The binder covers a patch of an SH3b domain-containing protein from the Bacillus cereus group, where exposed hydrophobic side chains and backbone groups lie along short strands and their flanking loops. The binder is an antibody Fv with a heavy and a light chain. All structures and outcomes here are computed, and none has been measured.

Target sequence: MLKRKMSVFVLSFLTLAATFFPSGHAAFADGPGYYTVMSNGEYVNMRSGPSTRYGIMLAYKPGSFLYVDCYKHGAYITGYYGTSNIWNHVYDPNLNTYGYISDTYMYTGSSSPVVPMCHSDR

Starting design: VH: DVQLQESGPGLVKPSQSLSLTCSVTGYSIDDQFLWNWIRQFPGNKLEWMGYILYLEDQNYNPSLKNRVSITRDTSKNQFFLKLNSVTAEDTARYYCTRYNVASTYWGQGTLVTVSA VL: DIVMTQSQKFMSTSVGDRVSITCKASQNIGKFLAWYQQKPGQSPKLLIYSSIKKATGVPDRFTGSGSGTDFTLTINNMKSEDLADYFCQQWHYDPKTFGAGTKLELK

The predicted pose of the binder on its target:
Amino acid sequence: MLKRKMSVFVLSFLTLAATFFPSGHAAFADGPGYYTVMSNGEYVNMRSGPSTRYGIMLAYKPGSFLYVDCYKHGAYITGYYGTSNIWNHVYDPNLNTYGYISDTYMYTGSSSPVVPMCHSDR
Amino acid sequence: DVQLQESGPGLVKPSQSLSLTCSVTGYSIDDQFLWNWIRQFPGNKLEWMGYILYLEDQNYNPSLKNRVSITRDTSKNQFFLKLNSVTAEDTARYYCTRYNVASTYWGQGTLVTVSA
Amino acid sequence: DIVMTQSQKFMSTSVGDRVSITCKASQNIGKFLAWYQQKPGQSPKLLIYSSIKKATGVPDRFTGSGSGTDFTLTINNMKSEDLADYFCQQWHYDPKTFGAGTKLELK
């Protein structure tokens, strides 16, 4: 299933520019970086693993910006953007640690992963 | 500073319900963290009882799920523990906590004795 | 339920010693382990989260290590104020579970 993220308001809130990730290339919002949590008003859970069987760490309101470095496959979740088994590995600087959020609750501009797959040590 | 304080009866008779209040200052309970009850038995063993989240989403220790409920009142910035059908085995010091992976705030704890 | 085993109930130590307290999980819990310190008459205090990360205000002499099932809390240059009970806790799966604790005592 192809996920579409066509929110003009996201573009208005973010200064969309050609930005470089650490690789030194000019790019629009693909690869590791900050992405927006999206829902129908409910808070979105960050978990210690890529499934609802893992403990909840925190919950994030829609509009929250979180740093995403990689993804994993996990449980299928039906969320704001449809159904997917993609889970983004996200960093919260207040926790100084990572957790997982279903891609179905994250605006990335694509239903396919926009970040590399996580190494097995994550 | 965030502070949590437990209150409620220190003595409860067997088969009755234990009811405790956690009063929170310095932070809204209507936010992203897990608001927990944890108890410590004589002999120092700790048991997580459950938590409540911002939308009254609860998760309980399965060993207690038939007897425990956790609720909140955001207007008073308080959350509550109710434990039904208590026995002497429920005698413990009860703590309320705010869980934030990197920082966990604990109340001082309140001793509840279950005795005839 | 995940059983957390702290095999030593008591440990005798001296000021200045290096002390290692161990904790074993019955299943792989990744790095999702916390260490708590509890002094007599006080609430538990978070020392280490995510196996290795120090909570705010925790002295540098406390370090955590391990991943998977085997975890260690190390106190370098033991001080008298470090005499306490130490508990590990896993938070990878519900119900969250604690070890039975290790009490540090003076020789």

Residues are numbered sequentially along each chain, without an antibody numbering scheme. At the start, the heavy chain lies over target Y43, I56 to A59 and L95, while the light chain reaches target S48, Y54, G55, M57, L95 and N96. Each trial is compared with the parent sequence, the best design up to that point.

## Trial 1: heavy Y54A and V101S

Judged against the parent sequence, the variant with heavy Y54A and V101S has a predicted hold that is neither firmer nor looser. Heavy A54 still rests on target Y43 without the ring. Heavy V101 packs on target M57 and L95, whereas serine only grazes target M57 and T97. New packing by heavy F33 on target L95 and heavy L55 on target Y43 may compensate. Neither swap is kept.

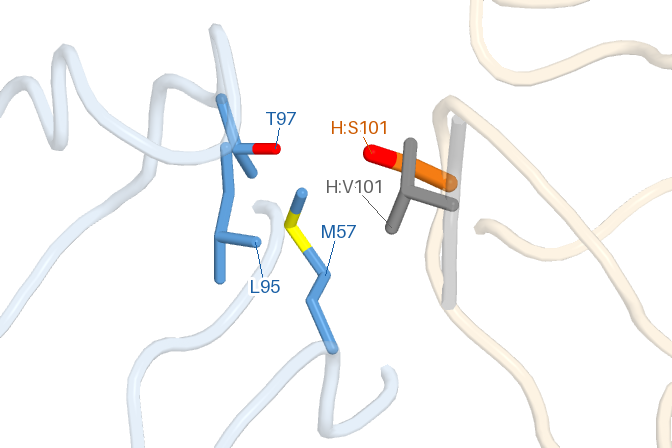
Heavy V101S is shown near target M57, L95 and T97, with the old side chain gray, the new one orange and target residues blue. These views use one predicted model apiece and draw its polar contacts as dashes; the text counts only contacts that most of the models share.

## Trial 2: heavy Y51W and light F32Y

Once heavy Y51W and light F32Y are made, the modelled interaction is essentially preserved. Tryptophan turns a glancing contact with target I56 into packing, and the tyrosine adds a hydrogen bond to the backbone of target S48. Light D94 and K96 gain contacts too, but heavy F33 leaves target L58. Added contacts need not bring a net gain, and the parent sequence stays.

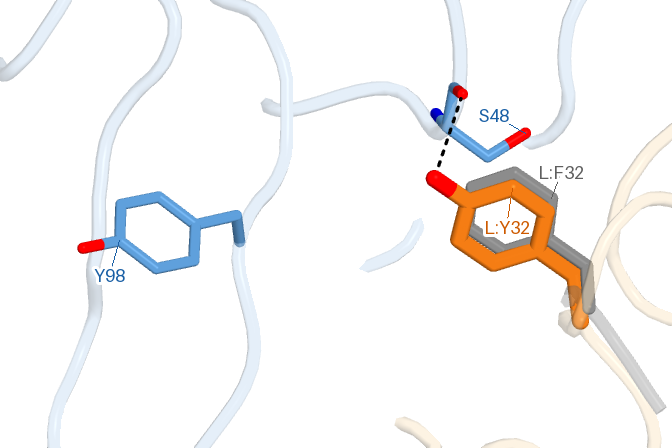
Light F32Y is shown with target S48 and Y98.

## Trial 3: heavy L55G and light Y93F

In the variant with heavy L55G and light Y93F, the predicted bond with the target is stronger. Heavy L55 only brushes target E42 and Y43, and glycine makes no lasting contact. Light F93 packs on target Y54 as the tyrosine does. These contacts do not explain the gain, although glycine might ease the loop's conformation. Both swaps are carried forward.

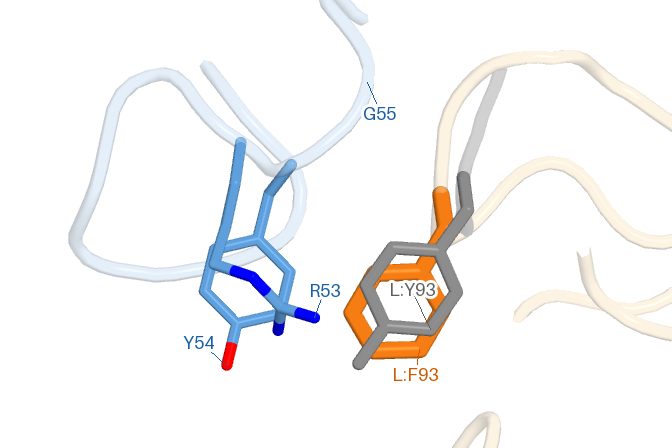
Light Y93F is shown with target R53, Y54 and G55.

## Trial 4: heavy D57E and light K96R

For heavy D57E with light K96R, predicted binding is higher. Heavy D57 has no steady partner, but glutamate, one carbon longer, forms a hydrogen bond to target N45. Light K96 skims target I56, while arginine bonds to its backbone. Each swap keeps its charge and extends its reach, which plausibly helps, though their shares cannot be separated. Both enter the parent sequence.

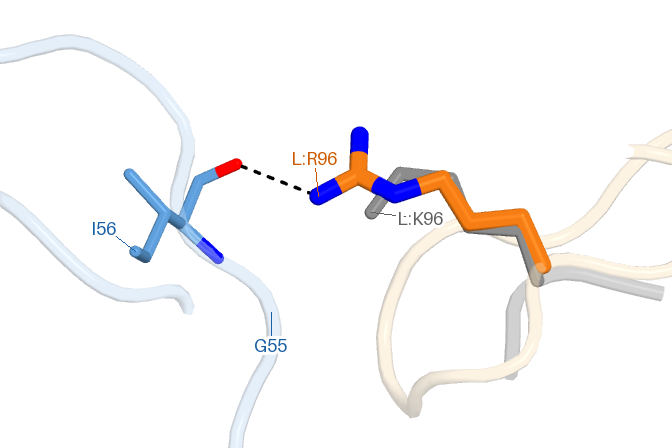
Light K96R is shown with target G55 and I56.

## Trial 5: heavy Y51L and light R96F

With heavy Y51L and light R96F, the predicted hold is looser. Heavy Y51 packs on target I56 in the parent sequence, and leucine loses that contact. Phenylalanine cannot replace the arginine's hydrogen bond to the same residue. Light D94 gains a backbone bond with target R53, apparently too little to offset the losses around target I56. Both swaps are dropped.

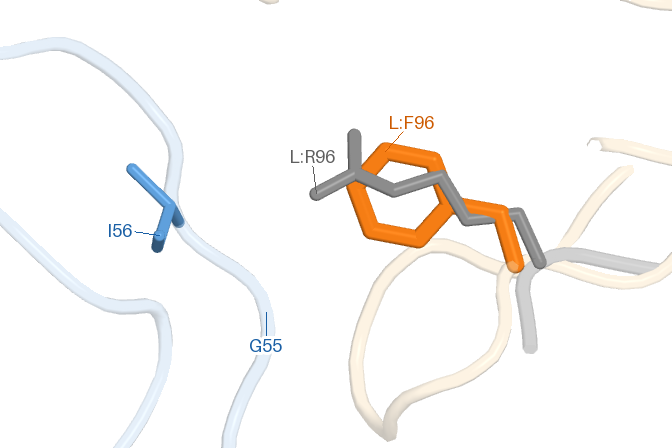
Light R96F is shown with target G55 and I56.

## Trial 6: heavy N100W and light F93Q

Once heavy N100W and light F93Q are made, the modelled interaction is severely undermined. In the parent sequence, heavy N100 lies against target L95, and light F93 against target R53 and Y54. The variant cannot be placed reliably, so its contacts are unknown. Tryptophan may be too bulky, or glutamine a poor substitute for a flat ring. Neither is kept.

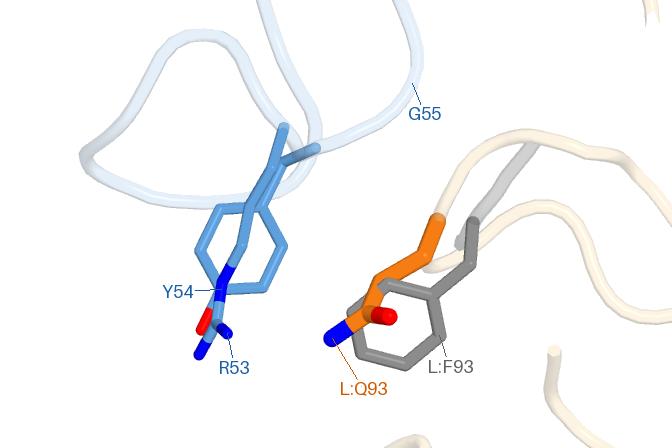
Light F93Q is shown with target R53, Y54 and G55.

## Trial 7: heavy E57L and light D94Y

With heavy E57L and light D94Y, the predicted bond is far weaker. Again there is no trustworthy bound structure. Leucine cannot make the glutamate's hydrogen bond to target N45, and tyrosine adds a large ring where aspartate only grazes target G55. Either could be responsible, and both are discarded.

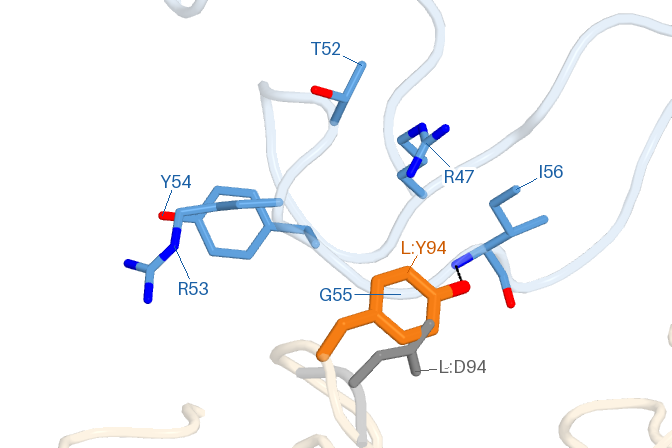
Light D94Y is shown with target R47 and the stretch from T52 to I56.

## Trial 8: heavy Q32E and light K53N

For heavy Q32E with light K53N, predicted binding is steady. Glutamate keeps the packing on target Y43 and L58 and the backbone pairing with target A59. Lacking the glutamine's amide donor, it loses a further hydrogen bond to that backbone. Light N53 keeps the lysine's bond to the backbone of target N96 and adds one to its side chain. Loss and gain may cancel, and the parent sequence stays.

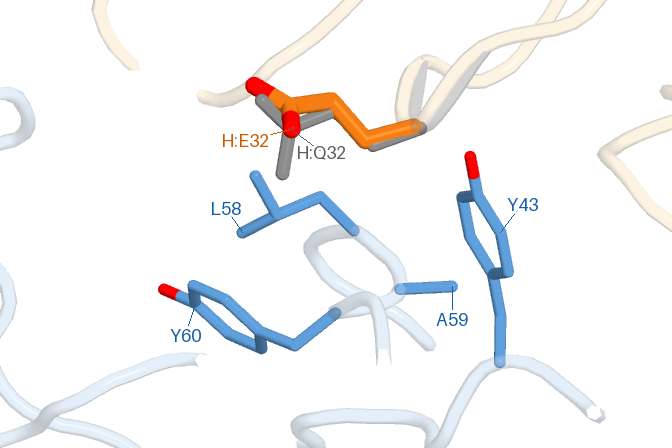
Heavy Q32E is shown with target Y43, L58, A59 and Y60.

## Trial 9: heavy A102S and light F32N

Judged against the parent sequence, the variant with heavy A102S and light F32N has a firmer predicted hold. Serine packs on target L95 as alanine does. Asparagine gives up most of the phenylalanine's contact with target S48, and light H92 also loses some contact there. Meanwhile heavy N100 settles against target L58, perhaps reflecting a better seat, but the contacts leave the gain largely unexplained. Both swaps are carried forward.

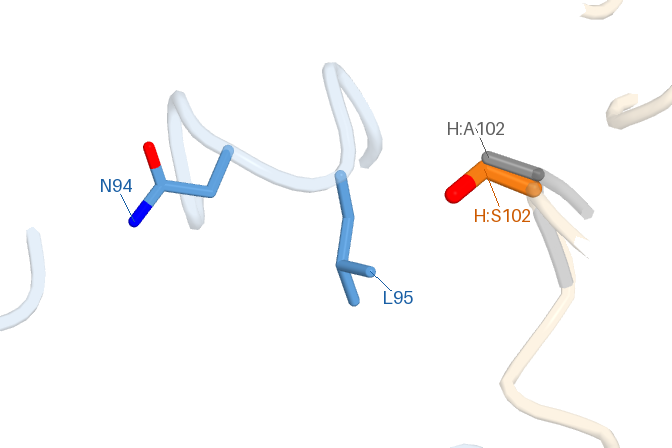
Heavy A102S is shown with target N94 and L95.

## Trial 10: heavy S102T and light W91Y

Once heavy S102T and light W91Y are made, the modelled interaction is badly undermined. Threonine still packs on target L95, and tyrosine, like tryptophan, skims target S48, G55 and M57. Heavy N100 loses target L58, which seems little for so large a drop. The added methyl or the smaller ring may disturb the binder's own loops. Neither swap is kept.

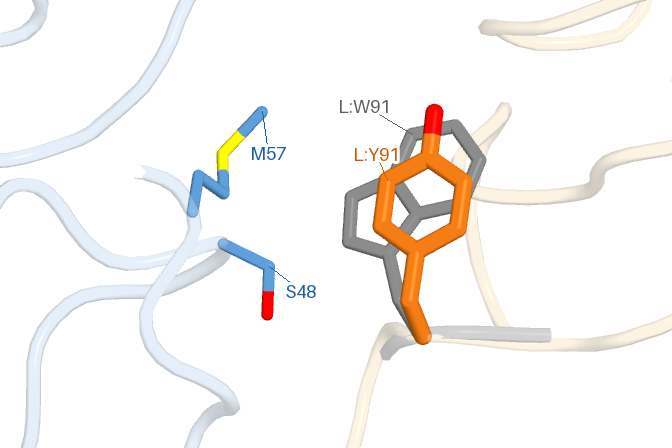
Light W91Y is shown with target S48 and M57.

## Trial 11: heavy L53T and light K54R

In the variant with heavy L53T and light K54R, the predicted bond is weaker. Heavy L53 lightly touches target N45, I56 and A59, while threonine reaches only target I56. Heavy F33 also loses its packing on target L58. Light position 54 has no steady contact before or after, so suspicion falls on the heavy swap. Both are dropped.

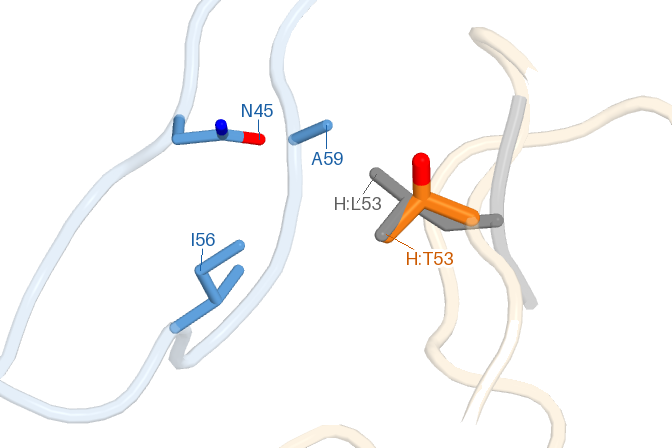
Heavy L53T is shown with target N45, I56 and A59.

## Trial 12: heavy L53T and N59Y

For heavy L53T with heavy N59Y, predicted binding is lower. Neither new residue holds a target contact, hydrogen bonds rearrange around target L95 and N96, and heavy F33 again leaves target L58. Seeing this with different partner swaps suggests that heavy L53 supports neighbouring packing despite its own faint contacts. The parent sequence stays.

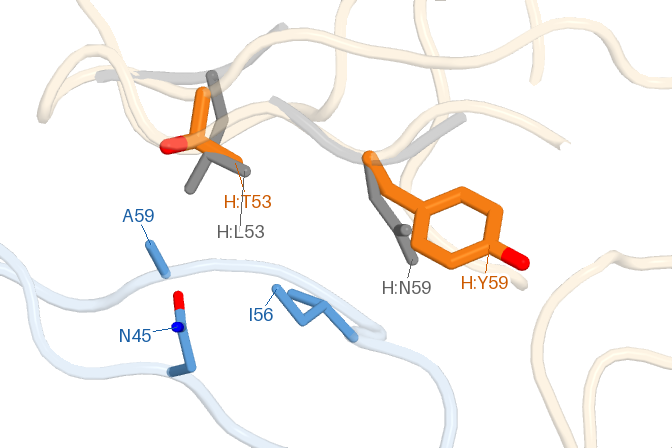
Heavy L53T and N59Y are shown with target N45, I56 and A59.

## Trial 13: heavy D30T and Q32Y

With heavy D30T and Q32Y, the predicted hold is looser. Heavy position 30 grazes target Y43 either way. Heavy Y32 packs on target Y43 and L58 but loses the glutamine's packing and hydrogen bonding with target A59. Heavy D31 also loses its bond to target Y43, and heavy F33 and N100 leave target L58. Both swaps are discarded.

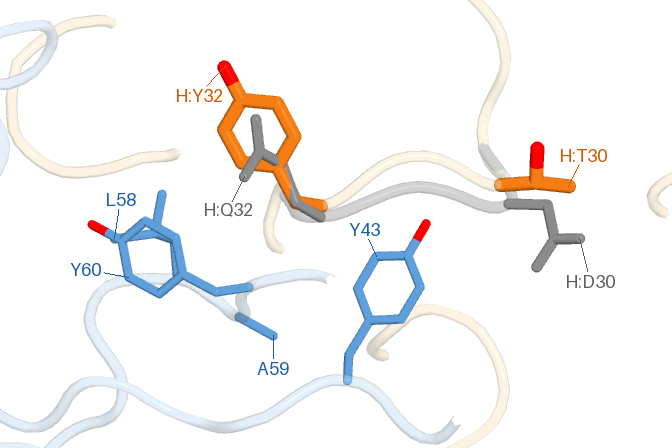
Heavy Q32Y and D30T are shown with target Y43, L58, A59 and Y60.

## Trial 14: heavy Q32Y and light N32H

Once heavy Q32Y and light N32H are made, the modelled interaction is undermined. Histidine packs on target S48, which asparagine only brushes. This time heavy Y32 keeps the backbone pairing with target A59, yet the glutamine's additional bond is gone, and heavy D31, F33 and N100 lose the same contacts as before. Since glutamate is tolerated here alongside light K53N, the ring's bulk probably matters beyond the missing bond. Neither swap is kept.

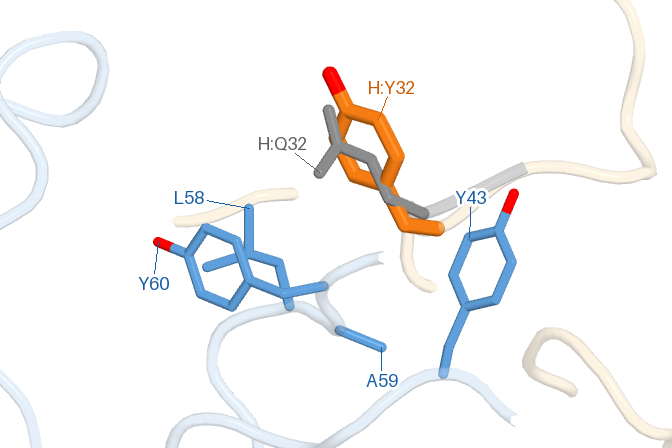
Heavy Q32Y is shown with target Y43, L58, A59 and Y60.

## The final design and what the target wants

The best design comes from trial 9 and carries heavy L55G, D57E and A102S with light F32N, Y93F and K96R. It is predicted to bind far better than the start, with a confidently modelled interface.

Final design: VH: DVQLQESGPGLVKPSQSLSLTCSVTGYSIDDQFLWNWIRQFPGNKLEWMGYILYGEEQNYNPSLKNRVSITRDTSKNQFFLKLNSVTAEDTARYYCTRYNVSSTYWGQGTLVTVSA VL: DIVMTQSQKFMSTSVGDRVSITCKASQNIGKNLAWYQQKPGQSPKLLIYSSIKKATGVPDRFTGSGSGTDFTLTINNMKSEDLADYFCQQWHFDPRTFGAGTKLELK

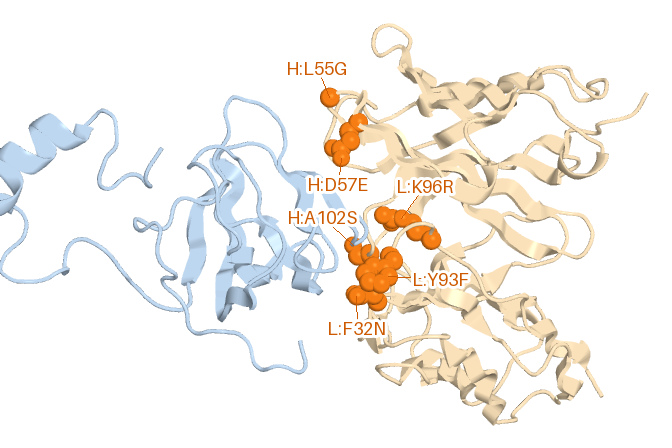
The whole final complex shows the target in pale blue, the binder in pale orange and the side chains that differ from the start as orange spheres.

The predictions favor a binder that covers target I56, M57, L58 and L95 while hydrogen bonding to the exposed backbone nearby. Heavy L34, V101, F33 and N100 supply that packing, with a small residue at heavy 102 against target L95. Backbone bonds come from heavy Q32 to target A59, light H92 to target S48 and G55, and light Y49 and K53 to target L95 and N96.

They also favor long polar side chains at heavy 57 and light 96, glutamate for target N45 and arginine for the backbone of target I56. An aromatic ring suits light 93, against target R53 and Y54, and heavy 51, near target I56.

The clearest things to avoid are tyrosine at heavy 32 and threonine at heavy 53, both repeatedly accompanied by lost packing on target L58. The predictions also caution against hydrophobic residues at heavy 57 or light 96, added bulk at heavy 100, heavy 102 or light 94, and replacing light W91. Every swap is tested with a partner, so these preferences for single positions remain inferences.